User: Which surface does this minibinder cover on its target, a PaaI family thioesterase from Coriobacteriia?

Target: MREDATLEEVQKKFANDHFASDVVGVRIVEASKGHAICELDVEDRLRNEKGGIMGGAIFTLADFAIVAASAIGQEASVSVNINIEFMSATKGDKLIAEASVDKEGRHLAFYNCFVKDSLGRPIARVTATVMHVA

Starting binder: SEALAQAEKDYRNMKRYYPYAGEDMDDYIQHLKDKGASQATVDRYRQLKKELMPYLKEVQEQYRQNVEAARAAS

Backbone model:
Amino acid sequence: MREDATLEEVQKKFANDHFASDVVGVRIVEASKGHAICELDVEDRLRNEKGGIMGGAIFTLADFAIVAASAIGQEASVSVNINIEFMSATKGDKLIAEASVDKEGRHLAFYNCFVKDSLGRPIARVTATVMHVA
Amino acid sequence: SEALAQAEKDYRNMKRYYPYAGEDMDDYIQHLKDKGASQATVDRYRQLKKELMPYLKEVQEQYRQNVEAARAAS
């Protein structure tokens, strides 16, 4: 996408990711080159049999933030490695993921994403290696 | 054919970028050290480089084979 893409343009592009946007329910609330904030409302459909939020939902939230952040100012990119560390159980009514580029290389870019809930609990720490393919 | 042209473009892009991947990993490892990242974090990225570099070589070879396959099909 263009380096100067607006939030609305980013939201429109990524609305076509129906799994993240429609099935999981992730929203993009901020996006610029190398930075994004995504949110996910905590709902019972996202819970496992023990009442905890499914790790896959938390991963999808963080991945969507990284994808949004890394797409701005790039023609095409793909994540080649993602690491997630789950820290605390979710207690708040919303999950918030903030992705930021830590270093931009020519072929690889290195992203951090931190997930917290609406009570400020540290939910997950994510790192990603993104590969520029165009 | 369009398929061949696309495969050739993809391979050219992959070849262009591949030489930088190792340098990018080394630069990031140094960046983490400069920021005071823990030894465990630095070691995790050293291990990631060790695993990722052979993987990227395999990806480049697959892109080359895609050109050959597209050529044979055209």
């Amino acid at each position: 996408m263009r380096e100067d893409a607006t939030l609305e343009e980013v939201q429109k592009k990524f609305a076509n990711d129906h799994f993240a946007s429609d099935v999981v329910g992730v929203r993009i609330v901020e996006a610029s080159k190398g930075h994004a904030i995504c949110e996910l409302d905590v709902e019972d459909r996202l819970r496992n049999e023990k009442g905890g939020i499914m790790g896959g939902a938390i991963f999808t939230l963080a991945d969507f933030a990284i994808v949004a952040a890394s797409a701005i100012g790039q023609e095409a990119s793909v994540s080649v490695n993602i690491n997630i560390e789950f820290m605390s159980a979710t207690k708040g009514d919303k999950l918030i993921a903030e992705a930021s580029v830590d270093k931009e290389g020519r072929h690889l870019a290195f992203y951090n994403c931190f997930v917290k809930d609406s009570l400020g609990r540290p939910i997950a720490r994510v790192t990603a290696t993104v590969m520029h393919v165009a | 054919s369009e398929a061949l042209a696309q495969a050739e473009k993809d391979y050219r892009n992959m070849k262009r970028y591949y030489p930088y991947a190792g340098e990018d990993m080394d630069d990031y490892i140094q960046h983490l050290k400069d920021k005071g990242a823990s030894q465990a974090t630095v070691d995790r990225y050293r291990q990631l480089k060790k695993e990722l570099m052979p993987y990227l070589k395999e990806v480049q070879e697959q892109y080359r084979q895609n050109v050959e396959a597209a050529r044979a099909a055209s």

Model: Its two helices cover several strands and an adjoining loop, where a hydrophobic patch has polar edges. All structures and binding outcomes here are predictions, with no affinity measurements behind them. Residues cited from 80 upward are the target's; lower numbers are the binder's.

User: Met25 touches target Leu108 and Phe110, His31 and Arg44 hydrogen-bond to Asp102 and Thr127 respectively, and Leu56 touches Met131. Does M25F+H31F+R44H+L56V sacrifice binding strength?

Model: Yes, predicted strength falls sharply. Phe25 keeps its partners, but Val56 only grazes the target, and the hydrogen bonds from positions 31 and 44 vanish. These losses may add up.

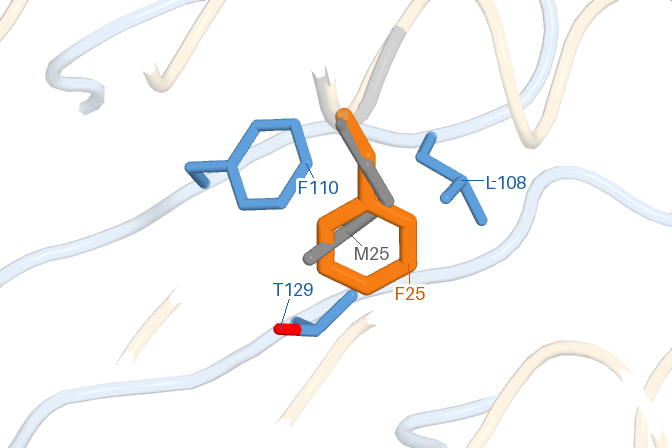
M25F beside Leu108 and Phe110, with the old side chain gray, the new orange and target residues blue. Dashes in these pictures mark polar contacts in a single prediction; the discussion ignores those that don't recur across predictions.

User: Tyr17 rests on His107 and Ala134; Tyr28 bonds to Asp102 and covers Lys103 and Phe110. Would you expect Y17E+Y28M+H31R+R44K to help engagement?

Model: No, it should hinder engagement severely. No reliable pose emerges, perhaps because aromatic contacts disappear at both ends of the site.

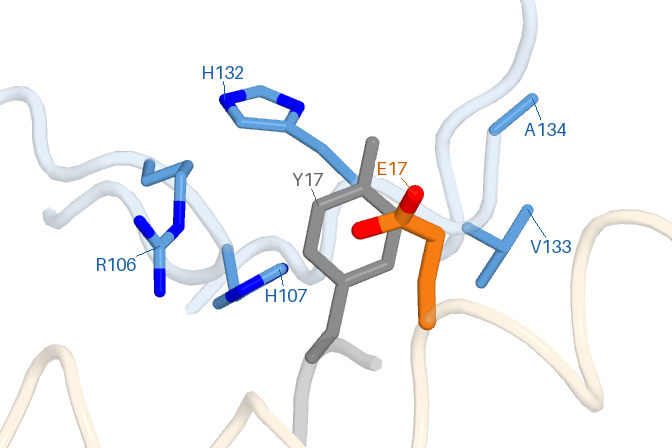
Y17E near target His107 and Ala134.

User: Ala21 touches His107 and Leu108, Leu48 touches Asn81, and Asn13 and Tyr45 skim the target. How should N13L+A21K+Y45F+L48F rank against the parent sequence?

Model: Far below it in predicted binding, with no dependable placement. Lysine's charge may sit badly beside Leu108.

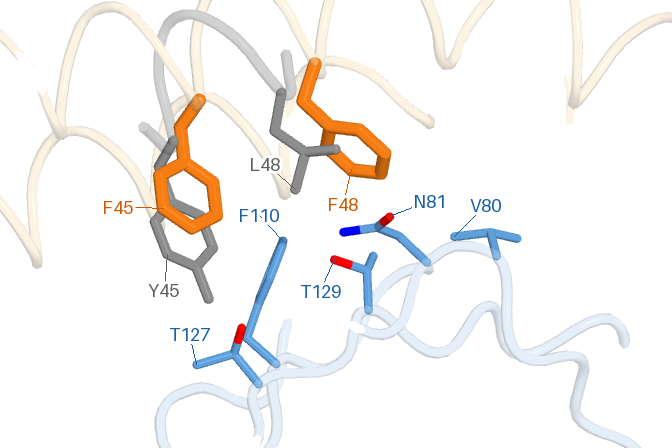
L48F+Y45F near target Asn81, Phe110 and Thr127.

User: His31 contacts Asp102 and Lys103, while Pro19 and Glu51 lack steady partners. Tell me whether P19K+H31Y+E51D affects binding.

Model: It seems to: predicted binding improves, making this the parent sequence. Tyr31 keeps the hydrogen bonds to Asp102 and adds packing against it, while Tyr17 gains Met131 and a bond to the His132 backbone. The larger ring may seat the helix better.

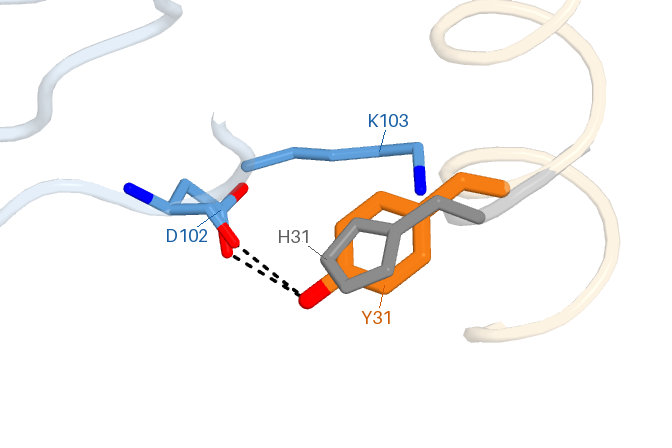
H31Y beside target Asp102 and Lys103.

User: Asp24 hydrogen-bonds to the loop backbone of Arg106, His107 and Leu108. Does D24E+Y28F+R44Y+L56K, which also alters partners of Asp102, Thr127 and Met131, sacrifice strength?

Model: Yes, much predicted strength is lost. The pose shifts, Glu24 misses the Arg106 backbone, and Lys56 leaves Met131. Phe28 lacks the hydroxyl that bonds to Asp102, a plausible contributor.

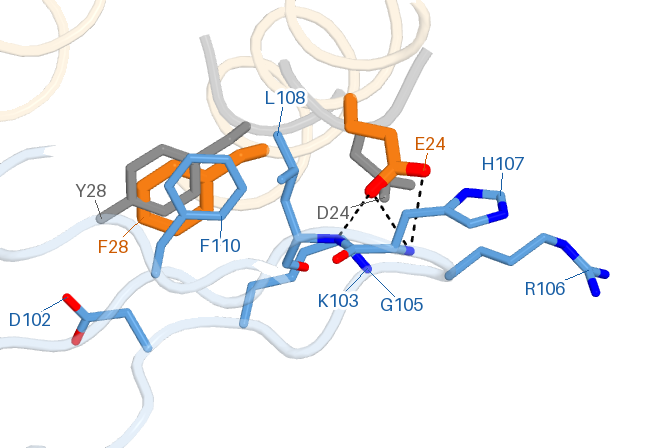
D24E+Y28F with target Asp102, His107 and Phe110.

User: Asp24 grips that loop, Asp27 brushes Lys103, and Leu48 meets Asn81 and Thr129. Would you expect D24R+D27E+L48V to help?

Model: No, modelled engagement is far poorer and the pose uncertain. Arginine probably cannot replace a carboxylate that accepts backbone hydrogen bonds.

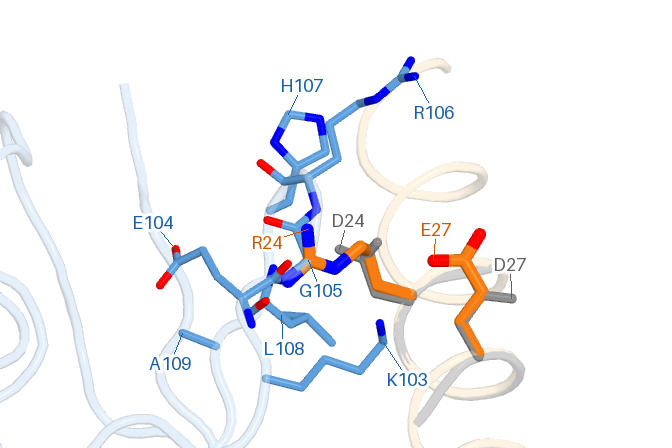
D24R+D27E laid onto the parent's pose, near target Lys103 and Arg106.

User: Tyr20 bonds to Arg106, Ala21 touches Leu108, and Leu48 lies against Asn81. Where should Y20K+A21I+L48Q rank?

Model: About level with the parent sequence in predicted binding, so it isn't kept. Ile21 adds His107 and Met131 contacts, and Gln48 hydrogen-bonds to Asn81 and Thr129, possibly offsetting the lost Arg106 bond.

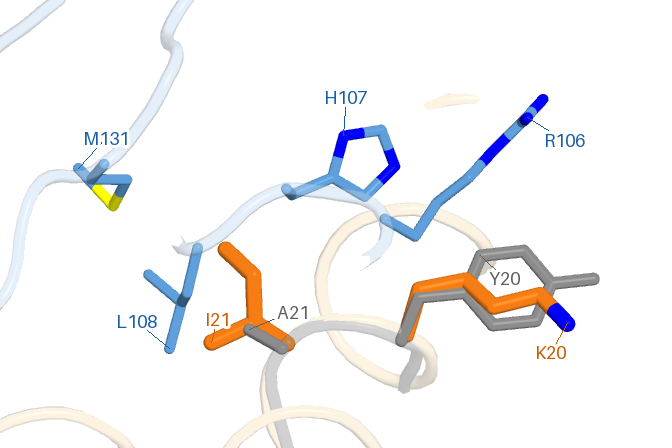
Y20K+A21I near target Arg106, Leu108 and Met131.

User: Tyr20 and Asp24 hold the loop, while Tyr55 now has no steady contact. Tell me whether Y20E+D24E+Y55W affects binding.

Model: It appears to: computed binding improves, and this variant becomes the parent sequence. Glu20 forms a salt bridge with Arg106 and bonds to His107, Glu24 keeps the backbone bonds, and Trp55 reaches Met131. Charge pairing and hydrophobic packing may both contribute.

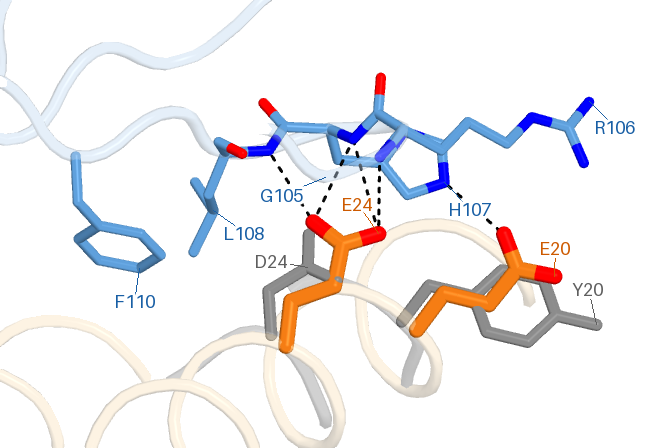
D24E+Y20E beside target Arg106, His107 and Leu108.

User: Glu24 binds the loop backbone; Asp43, Pro54 and Val59 lack stable contacts. Does E24D+D43N+P54A+V59I sacrifice strength?

Model: No, predicted strength improves, and these mutations carry forward. Asp24 keeps the backbone bonds and nestles against Arg106 and Leu108, while Leu52 gains Leu108. The other new residues stay off the target, though removing proline may steady the second helix.

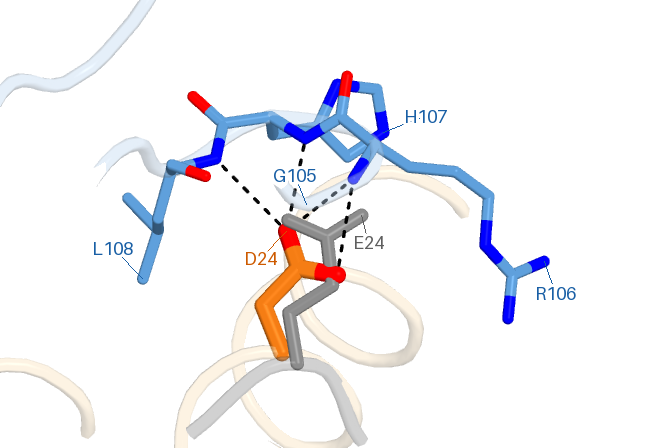
E24D against target Gly105 through Leu108.

User: Tyr17 contacts His107, Met131 and His132; Ala21 and Asp24 both meet Leu108. Would you expect Y17K+A21Y+D24L to help?

Model: No, it is expected to hinder binding greatly, leaving no trustworthy pose. Leucine cannot reproduce Asp24's hydrogen bonds, and Tyr21 may crowd the interface.

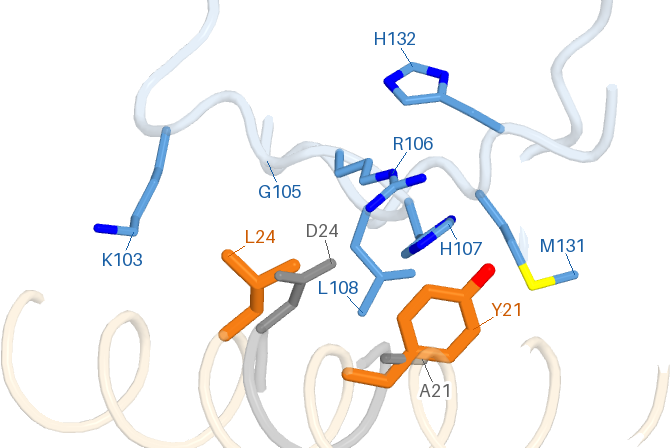
D24L+A21Y near target His107, Leu108 and Met131.

User: Glu20 pairs with Arg106, Leu48 touches Asn81 and Thr129, and Leu52 touches Leu108. How should E20R+L48M+L52N rank?

Model: Far below the parent sequence, by prediction. Its placement is unresolved; Arg20 may repel Arg106, and Asn52 offers less hydrophobic surface.

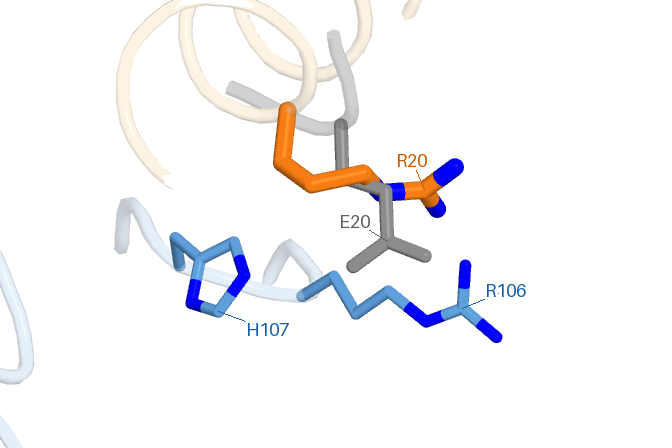
E20R beside target Arg106 and His107.

User: Met25 and Tyr28 share Phe110, and Glu20 holds Arg106. Tell me whether E20N+M25I+Y28R affects binding.

Model: It seems to: modelled binding weakens greatly. Arg28 makes a salt bridge with Asp102, but Tyr31 loses contacts there, Ile25 leaves Phe110, and Asn20 bonds to Arg106 without pairing charges. The new bridge apparently cannot compensate.

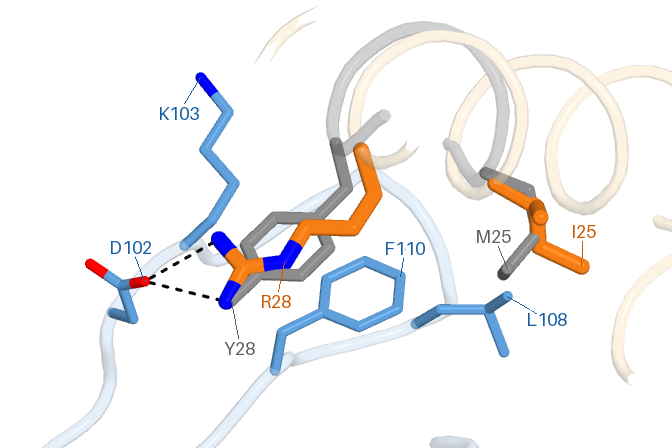
Y28R+M25I near target Asp102, Leu108 and Phe110.

User: Tyr17 bonds to His132, Ala21 touches Leu108, and Tyr28 and Tyr31 bond to Asp102. Does Y17M+A21T+Y28F+Y31W sacrifice strength?

Model: Yes, predicted strength drops. Much of the packing survives, but these tyrosines' hydrogen bonds disappear. Depriving Asp102 of both hydroxyl partners may matter.

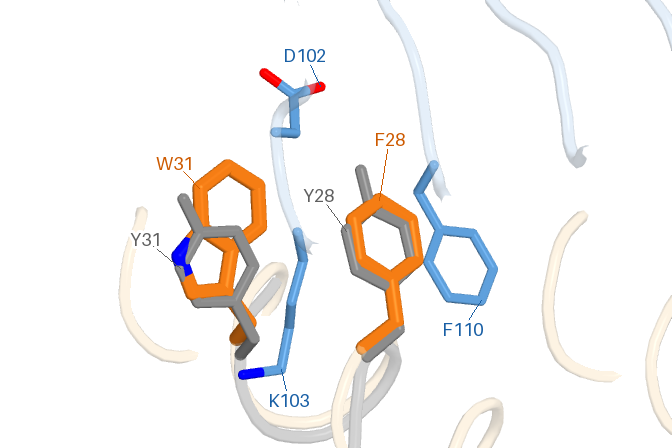
Y28F+Y31W beside target Asp102, Lys103 and Phe110.

User: Glu20 and Asp24 engage the loop, and Tyr31 engages Asp102. Would you expect E20L+D24L+Y31M to help?

Model: No, computed engagement is much weaker, without a convincing pose. Nonpolar replacements probably leave the loop's hydrogen-bond donors unsatisfied.

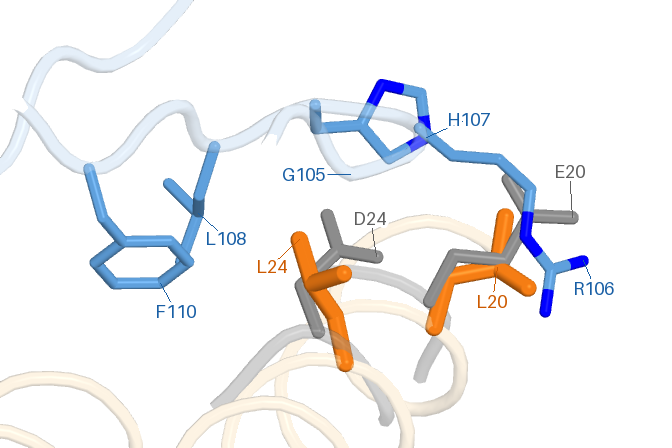
D24L+E20L laid onto the parent's pose, near target Arg106 and His107.

User: Tyr17 bonds to His132, Arg44 contacts Asn83 and Thr127, and Gln62 has no regular partner. Where should Y17F+R44Q+Q62A rank?

Model: Roughly level in predicted binding, so the parent sequence stays. Phe17 still covers His107 and Met131, while Gln44 merely brushes Asn83. The lost hydrogen bonds look dispensable.

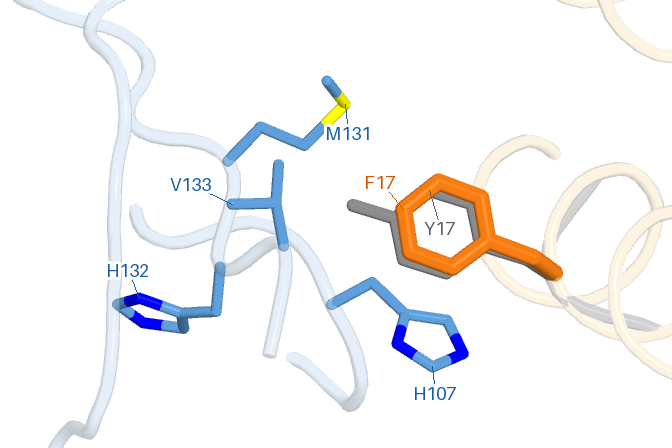
Y17F near target His107, Met131 and His132.

User: Ala21 and Met25 sit on Leu108, and Arg44 bonds to Thr127. Tell me whether A21Y+M25Y+R44W affects binding.

Model: Apparently so: predicted binding is far weaker. Tyr21 gains packing and Tyr25 bonds to Asn81 and Thr129, yet Trp44 loses Thr127, Tyr17 loses Met131 and His132, and Leu52 loses Leu108. Bulky central rings may displace their neighbours.

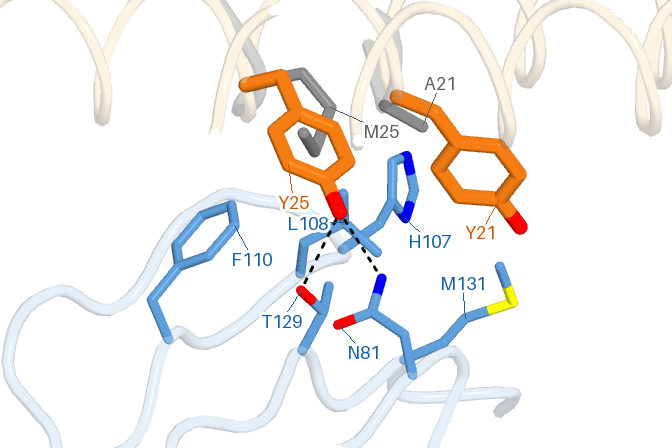
M25Y+A21Y near target Asn81, Leu108 and Thr129.

User: Glu20 pairs with Arg106, Glu23 lacks a steady contact, and Asp27 grazes Lys103. Does E20M+E23D+D27S sacrifice strength?

Model: Yes, the predicted loss is large. Asp23 and Ser27 add no contacts, and Tyr17 loses Met131 and His132. Met20 touches Arg106 and His107 without glutamate's polar bonds, a likely cost.

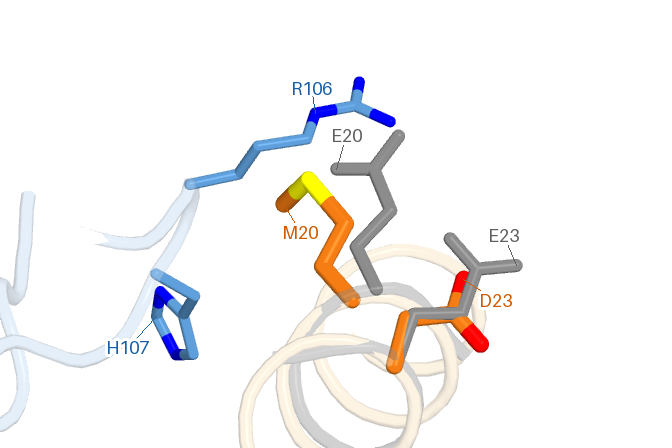
E20M+E23D near target Arg106 and His107.

User: Tyr17 bonds to His132, Tyr31 contacts Asp102 and Lys103, and Glu23 sits free. Would you expect Y17F+E23R+Y31E to help?

Model: No, modelled engagement seems unaffected, and the parent sequence stands. Phe17 keeps its packing and Arg23 stays free. Glu31's salt bridge with Lys103 may balance repulsion from Asp102.

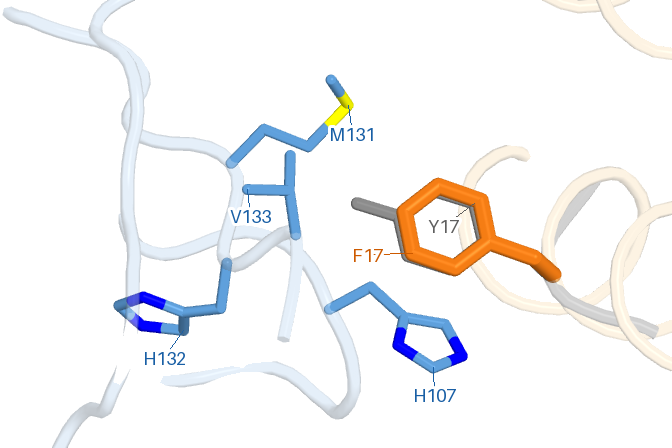
Y17F beside target His107 and Met131.

User: Those same tyrosines bond to His132 and Asp102, while Gln30 has no lasting contact. How should Y17F+Q30E+Y31W rank?

Model: About level with the parent sequence by prediction, and it isn't adopted. Both rings keep their packing without those bonds, and Tyr45 gains a bond to Thr127. Tyr28 and Lys35 may satisfy Asp102 sufficiently.

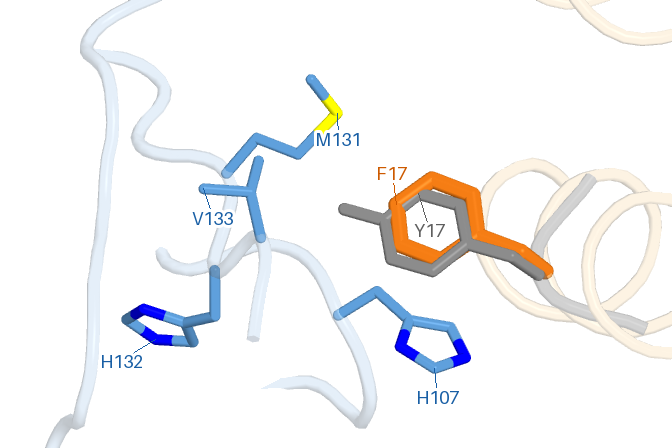
Y17F with target Met131, His132 and Val133.

User: Which design comes out best overall?

Model: The one carrying P19K+Y20E+H31Y+D43N+E51D+P54A+Y55W+V59I, which has a confidently modelled interface and far better predicted binding than the start: SEALAQAEKDYRNMKRYYKEAGEDMDDYIQYLKDKGASQATVNRYRQLKKDLMAWLKEIQEQYRQNVEAARAAS

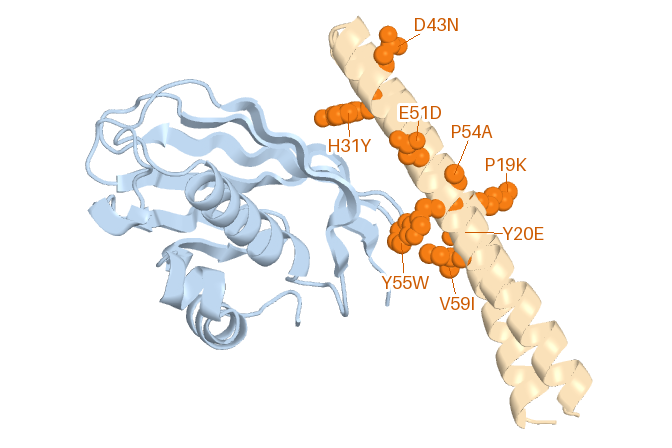
The final complex, with the target pale blue, the binder pale orange and side chains differing from the start as orange spheres.

User: What does this target want from a binder?

Model: The predictions favor a carboxylate at binder position 24 for the backbone of target Arg106 through Leu108, with aspartate in the best design, and glutamate at 20 for Arg106's charge. They favor Tyr28 spanning Asp102 and Phe110, supported by Tyr31 and Lys35. Ala21, Met25, Leu52 and Trp55 supply nonpolar cover for the patch of Leu108, Phe110 and Met131.

The edges look more forgiving: position 17 accepts tyrosine or phenylalanine, 31 tolerates tryptophan or glutamate, and 44 and 48 each tolerate glutamine. The predictions argue against leucine or arginine at 24, giving up Glu20 or Tyr28, lysine at 21, and aromatic bulk at 21 or 25. Every variant combines mutations, so these individual preferences remain inferences.